# Reading the Interface Between a Minibinder and a Pentapeptide Repeat Protein

The starting design is a 63-residue minibinder that lays two helices across the loops of its target, a pentapeptide repeat-containing protein from Chloroflexota.

Target sequence, possibly one domain of the protein: MTTVLITACGPNYDAINGCEIDAKTKCPKVDLSEAVLIEANLSQGDLSGANLSQTDLSGANLIYTDLREANLTDANLTGADLMGADLRDANLTRTNLTGAGYNKFTQFPEGFDVKEAGMSWNGGTAAK

Starting binder: MTELEKQLKFFEDLFRSARGGVEELEKIGSETSKKIIDILKVIAHKAILIVYDLEQAIEAEKQ

Backbone model:
Amino acid sequence: MTTVLITACGPNYDAINGCEIDAKTKCPKVDLSEAVLIEANLSQGDLSGANLSQTDLSGANLIYTDLREANLTDANLTGADLMGADLRDANLTRTNLTGAGYNKFTQFPEGFDVKEAGMSWNGGTAAK
Amino acid sequence: MTELEKQLKFFEDLFRSARGGVEELEKIGSETSKKIIDILKVIAHKAILIVYDLEQAIEAEKQ
């Protein structure tokens, strides 16, 4: 019961709409709307322009993930790790970012207020 | 503690450089640039993790 994924790979997911759900995924503009990707490892991925509306990404590893122009409307990013992620021009309408981790390298859309969103400086579920 | 802070600055600069390199090379889009981009992305990702560890170490020395 204590299989530790020390490699920080997270749960294994089957591909969705042709997109492999793993680190370094290259799935720009993919439709992942309504997907359940709890604790998925998407670090270093290219999800620019992806439709992630209503997606459950709680606890996901999104370190250094390209999310520019992604649609995250109504997505659950509770506790996700967004250190170094690029969210410029992403749609964060009604996105739940409570406890999501960020750092000085995380890039946000214009006017975004990390404190109002309840995000956590250097927080999240990073492998450490 | 100035040594840990020097290392922190080094890896912060490394991340910024790797990220900038990725952004510039993505404009080119050749197969050669794609291989370089992949390497730079690994460098950027590891630099973020090292920066995090150095920040934790610096904070620990304040206690």

The binder's first helix meets target Lys104 and Phe105, while its second runs across target Gln44, Ile63, Tyr64 and Met83. Salt bridges dot the edges. Every structure and binding outcome here is a computer prediction, and none has been measured. Each variant mutates the running best binder and is compared with it.

## 1. What do Ser16, Arg41 and Ala52 do together?

Serine replaces Arg16, which rests on target Phe105, and arginine replaces Lys41, which lies against target Tyr64. Alanine takes over from Tyr52, which touches target Met83, Asn122 and Lys128.

Predicted affinity falls, so the starting design stays. Arg41 adds a hydrogen bond to the backbone of target Gln44, but Ser16 only grazes Phe105 and Ala52 keeps just Met83. Binder Glu55 also loses its salt bridge to target Lys104. The smaller side chains probably give up useful surface, though no single mutation can be blamed.

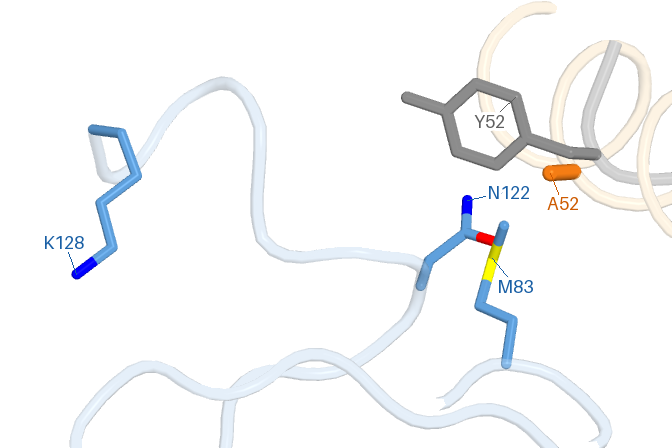
Tyr52 to alanine beside target Met83, Asn122 and Lys128, with the old side chain gray, the new one orange and target residues blue. The close-ups each come from a single predicted structure, whose polar contacts are dashed; the discussion ignores those that don't recur across predictions.

## 2. How do Lys19, Arg38 and Lys48 fare?

Lysine replaces Arg19, which hydrogen-bonds to the backbone of target Phe105, and arginine replaces Asp38, the salt-bridge partner of target Lys26. Another lysine replaces Ile48, which nestles among target Ile63, Tyr64 and Met83.

The set is predicted to impair binding severely, and no reliable pose emerges. Burying a charge in the greasy patch around position 48 is a plausible cause, as is facing Lys26 with another positive residue.

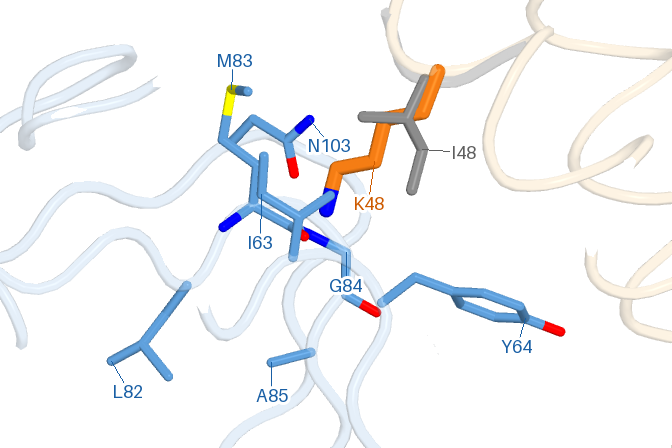
Ile48 to lysine near target Ile63, Tyr64 and Met83, with the variant laid onto the earlier design's pose.

## 3. What about phenylalanine in place of His45?

On the second helix, His45 hydrogen-bonds to target Gln44 and sits against Gln44, Ile63 and Tyr64.

This variant is predicted to bind more tightly and becomes the running best. Phe45 gives up the hydrogen bond, keeps those neighbors and also reaches target Ser43. A larger, nonpolar ring likely suits Ile63 and Tyr64 better than polar histidine does.

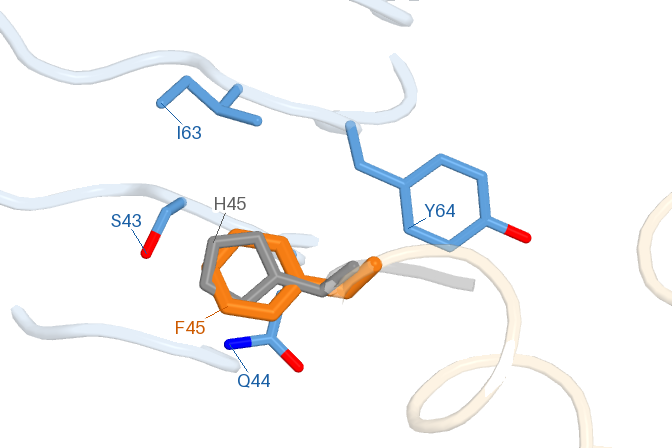
His45 to phenylalanine, with target Ser43, Gln44, Ile63 and Tyr64.

## 4. What happens with proline in place of Val51?

Val51, also on the second helix, leans on target Phe105.

Predicted affinity falls steeply. Pro51 makes no lasting contact with the target. Proline lacks the backbone hydrogen that a helix needs, so it may also distort a stretch that carries much of the interface.

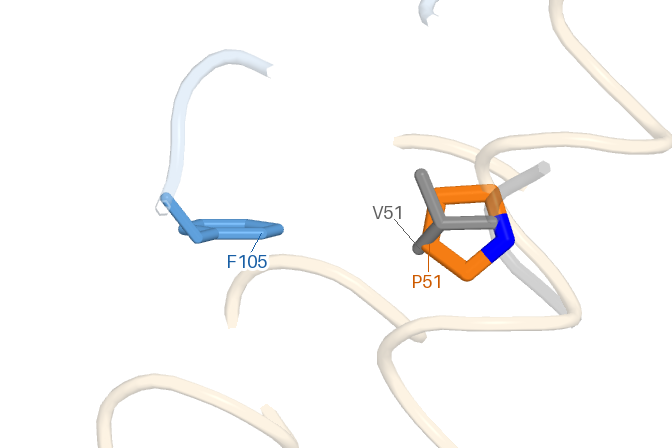
Val51 to proline, with target Phe105.

## 5. How does the complex respond to Trp12, Thr45 and Thr50?

Tryptophan replaces Glu12, which touches target Phe105 and forms a salt bridge with Lys104. Threonines replace Phe45, on the target's Ile63 and Tyr64 patch, and Ile50, which has no steady target contact.

The combination is predicted to destabilize the complex greatly, leaving its pose uncertain. Losing both a charge pair and the ring at 45 could explain this, and threonine is also a poor helix former.

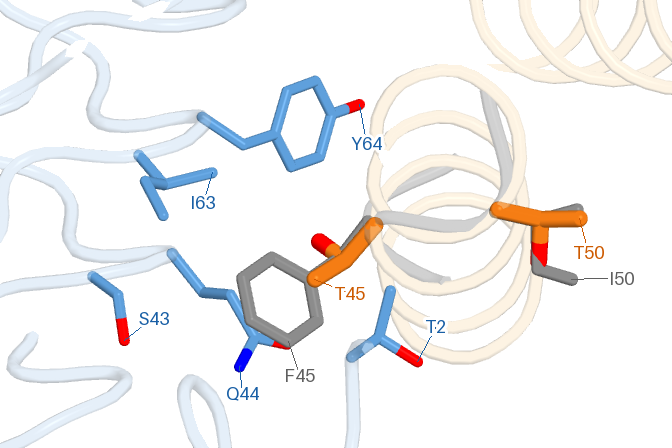
Phe45 and Ile50 to threonine near target Gln44, Ile63 and Tyr64, with the variant laid onto the earlier design's pose.

## 6. What comes of Gln12, His48 and Val53?

Glutamine replaces Glu12, the partner of target Lys104, and histidine replaces Ile48, now against target Tyr64 and Met83. Valine replaces Asp53, which makes no regular contact.

This variant is predicted to bind far more weakly, with no trustworthy pose. Glutamine cannot form a salt bridge, and histidine brings polarity into a nonpolar patch. Either or both may be responsible.

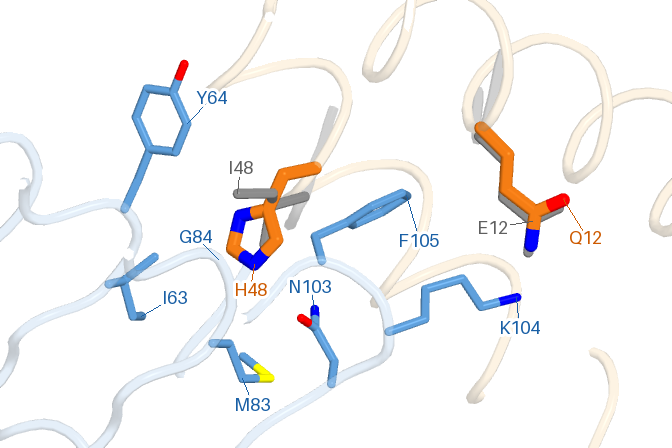
Ile48 to histidine and Glu12 to glutamine, with target Ile63, Tyr64, Met83, Lys104 and Phe105.

## 7. And Tyr19, Val49 and Trp55?

Tyrosine replaces Arg19, the hydrogen-bond donor to target Phe105's backbone, and valine replaces Leu49, which just brushes target Ile63. Tryptophan replaces Glu55, which pairs with target Lys104.

Together they are predicted to be very harmful, and the binder cannot be placed with confidence. Trading two charged anchors for bulky rings may be the cause, but there are no contacts to confirm it.

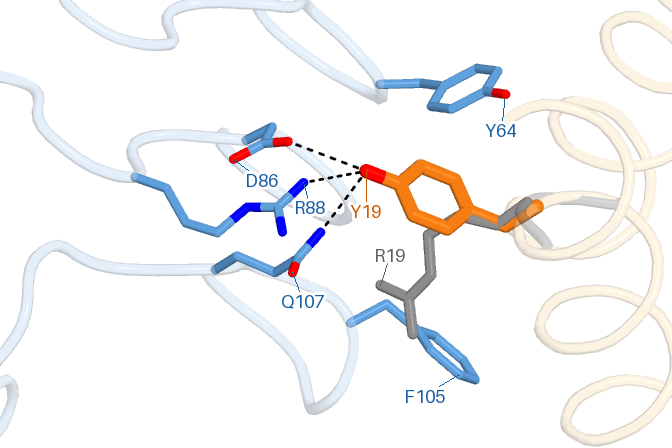
Arg19 to tyrosine, with target Tyr64, Asp86, Arg88, Phe105 and Gln107.

## 8. What do Glu13, Tyr16 and Ser20 bring?

Along the first helix, tyrosine goes in place of Arg16, which rests on target Phe105. Glutamate replaces Asp13 and serine replaces Gly20, neither of which steadily touches the target.

Predicted affinity rises, and all three mutations join Phe45 in the running best. Tyr16 lies against Phe105, while Glu13 and Ser20 make no steady contact. Binder Ile48 now reaches Phe105 too, although Glu12 slips off it and Phe45 leaves target Ser43. Ring-on-ring packing may help, and glutamate and serine favor helices more than the residues they replace, so the credit cannot be divided.

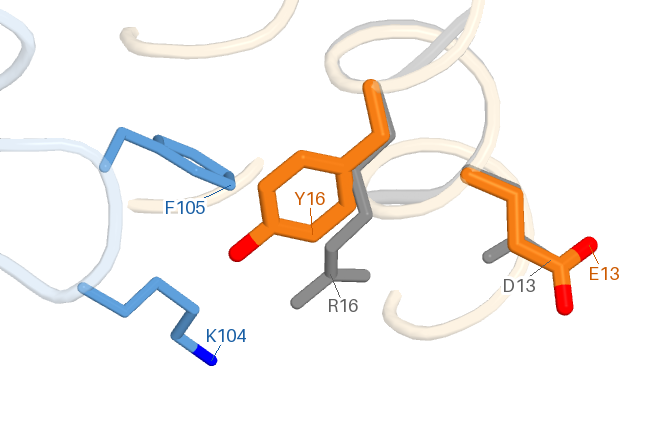
Arg16 to tyrosine and Asp13 to glutamate, with target Lys104 and Phe105.

## 9. What about alanine in place of Ser33?

Ser33 sits on the second helix without any regular target contact.

The mutation is predicted to be harmless but no real gain, and it is not kept. Ala33 is likewise clear of the target, which probably explains the indifference.

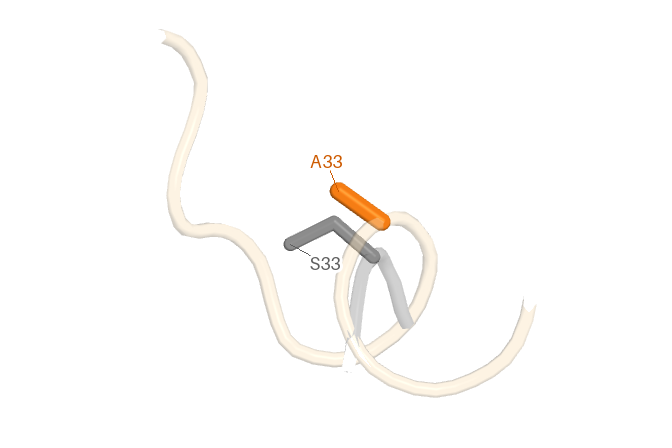
Ser33 to alanine, with no target residue close enough to draw.

## 10. How do Asp12, Gln19 and Leu45 compare?

Aspartate replaces Glu12, paired with target Lys104, and glutamine replaces Arg19, bonded to the backbone of target Phe105. Leucine replaces Phe45, which covers target Gln44, Ile63 and Tyr64.

The trio is predicted to impair binding. Asp12 keeps the salt bridge and touches Phe105, but Gln19 switches its hydrogen bond to Tyr64, and Leu45 exchanges Ile63 for target Ile6. The lost backbone bond and the missing ring are both reasonable suspects.

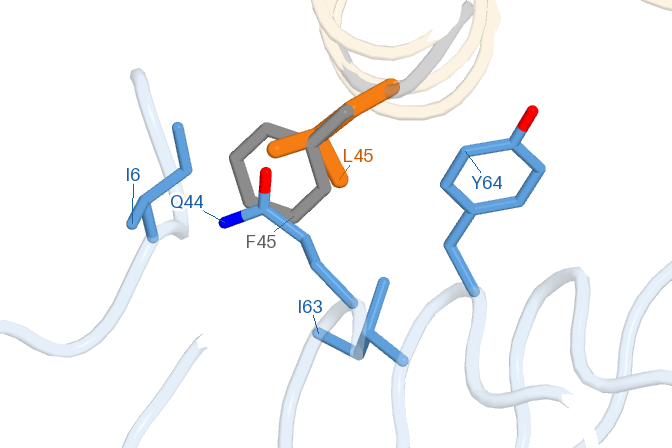
Phe45 to leucine near target Ile6, Gln44, Ile63 and Tyr64, with the old binder laid onto the new pose.

## 11. What follows from Asp12, Trp15 and Asp55?

Aspartates replace Glu12 and Glu55, which both pair with target Lys104, with Glu55 also hydrogen-bonding to target Asn122. Tryptophan replaces Phe15, which spans target Tyr64 and Phe105.

Predicted affinity falls sharply. Asp12 still holds Lys104, but Trp15 loses Tyr64 and Asp55 loses its hold on the target. Aspartate is probably too short at 55, and tryptophan may fit poorly between the two target rings.

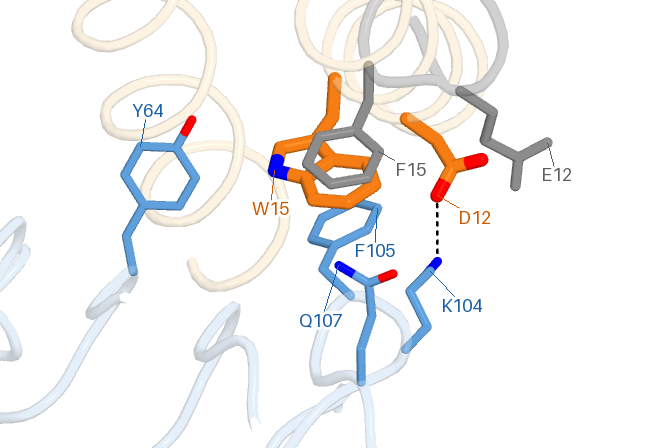
Glu12 to aspartate and Phe15 to tryptophan, with target Tyr64, Lys104, Phe105 and Gln107.

## 12. What does tyrosine do in place of Phe11?

Phe11, on the first helix, has no lasting contact with the target.

Predicted binding barely moves, and the running best stands. Tyr11 also stays off the interface, so its added hydroxyl presumably has little to influence.

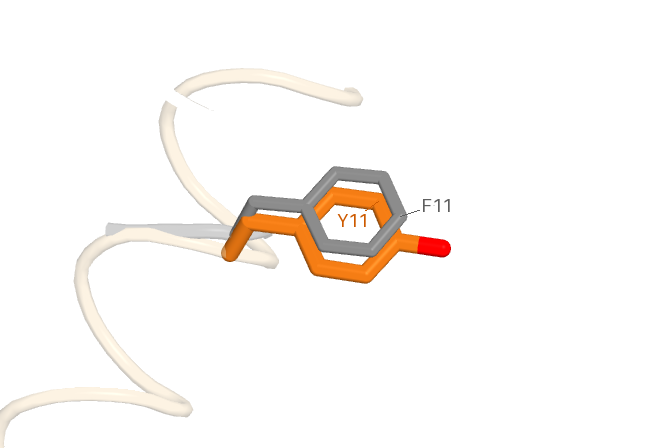
Phe11 to tyrosine, with no target residue near enough to show.

## 13. How does glutamate behave in place of Lys41?

Lys41 lies along target Tyr64, and this mutation reverses its charge.

Predicted affinity is about the same, so lysine stays. Glu41 keeps the packing and adds a hydrogen bond to Tyr64, which binder Arg19 now also touches and bonds to. Such bonds may gain little if they merely replace bonds to water.

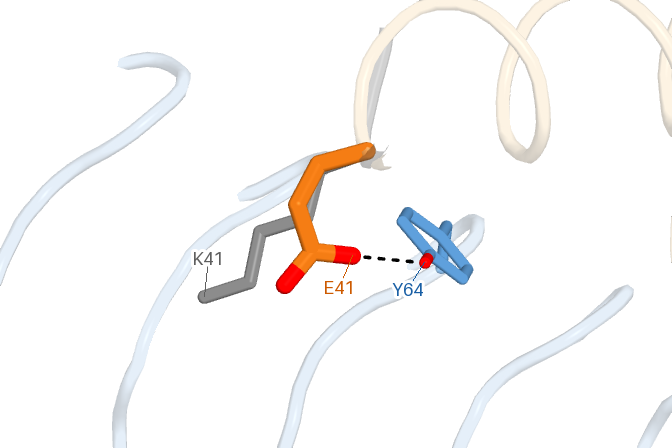
Lys41 to glutamate, with target Tyr64.

## 14. What about Glu7, Thr42 and Thr47?

Glutamate replaces Gln7 and threonine replaces Ala47, both without steady target contacts. Another threonine replaces Val42, which skims target Lys24.

The set is predicted to be neutral and is not carried forward. Thr42 still only skims Lys24 and the others stay clear, suggesting that these positions contribute little directly.

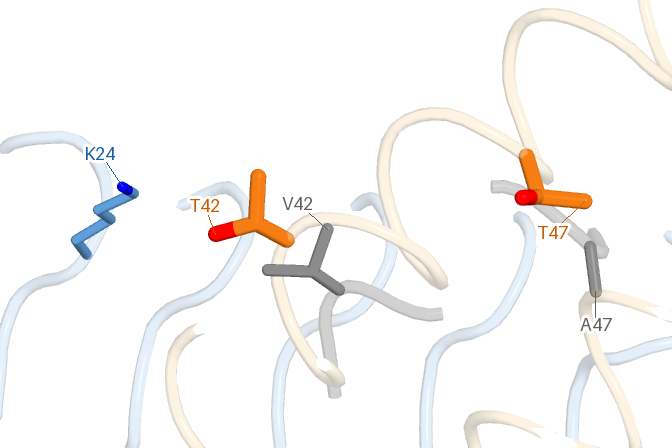
Val42 and Ala47 to threonine, with target Lys24.

## 15. What happens with valine in place of Tyr52?

In the running best, Tyr52 rests against target Met83 and Asn122.

The variant is predicted to bind more weakly. Val52 keeps Met83 but loses Asn122, and binder Ile48 comes away from Met83. As with the earlier alanine, a short side chain seems unable to cover what tyrosine does, and here the mutation is tested alone.

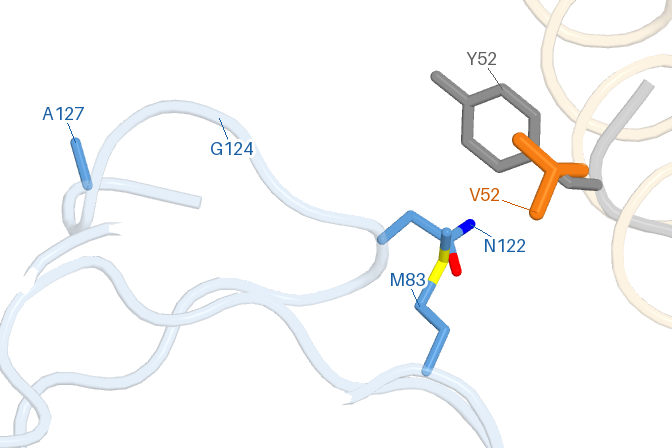
Tyr52 to valine, with target Met83, Asn122, Gly124 and Ala127.

## 16. And glutamine in place of Lys41?

This mutation removes the charge from the side chain lying along target Tyr64.

Predicted affinity holds roughly steady, and the running best is unchanged. Gln41 touches Tyr64 and hydrogen-bonds to it, much as glutamate does. Packing along the ring probably matters more here than charge.

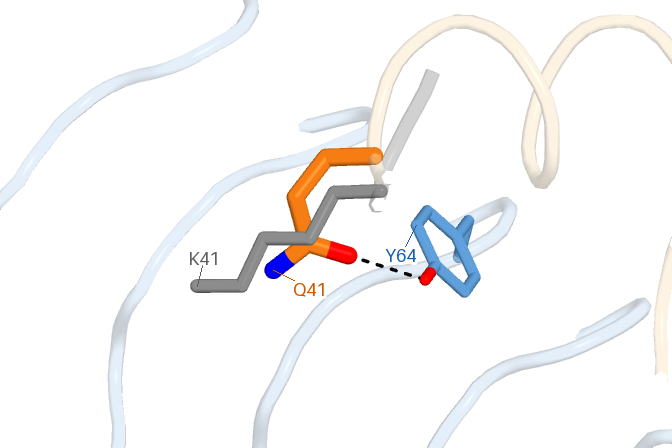
Lys41 to glutamine, with target Tyr64.

## What this target wants

The best design overall is variant 8, which carries Glu13, Tyr16, Ser20 and Phe45. It is predicted to bind much more tightly than the starting design, with a confidently modelled interface.

Final binder: MTELEKQLKFFEELFYSARSGVEELEKIGSETSKKIIDILKVIAFKAILIVYDLEQAIEAEKQ

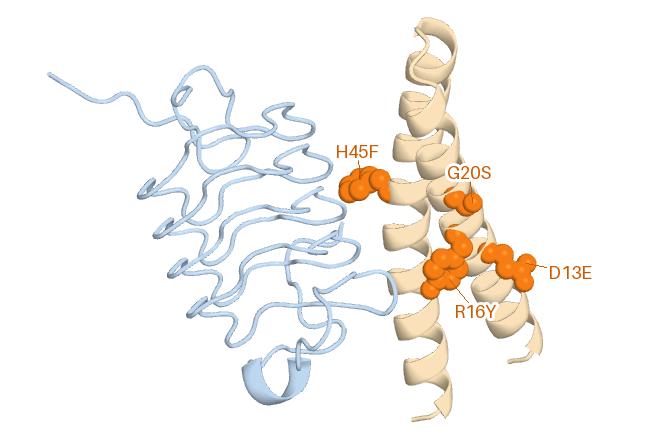
The final complex, with the target pale blue, the binder pale orange and side chains that differ from the start as orange spheres.

The predictions favor nonpolar cover for target Ile63, Tyr64, Met83 and Phe105. On the binder, that means Phe15 and Ile48 linking Tyr64 to Phe105, with Ala44 and Val51 alongside. The clearest single-mutation evidence supports phenylalanine at 45 and a large side chain such as tyrosine at 52. Tyrosine at 16 also appears favorable, though its gain comes in company.

Around that core, the favored designs keep an acidic residue at 12 and a full-length glutamate at 55 for target Lys104, plus Arg19 for the backbone of target Phe105. These preferences rest on combined mutations and are less certain. Position 41 accepts lysine, glutamate or glutamine, and positions 7, 11, 33, 42 and 47 tolerate the modest changes tried.

The predictions argue against proline at 51 and against shrinking 52. More tentatively, they disfavor polar or charged residues at 48, losing the ring at 45 and removing the charge pairs with target Lys104.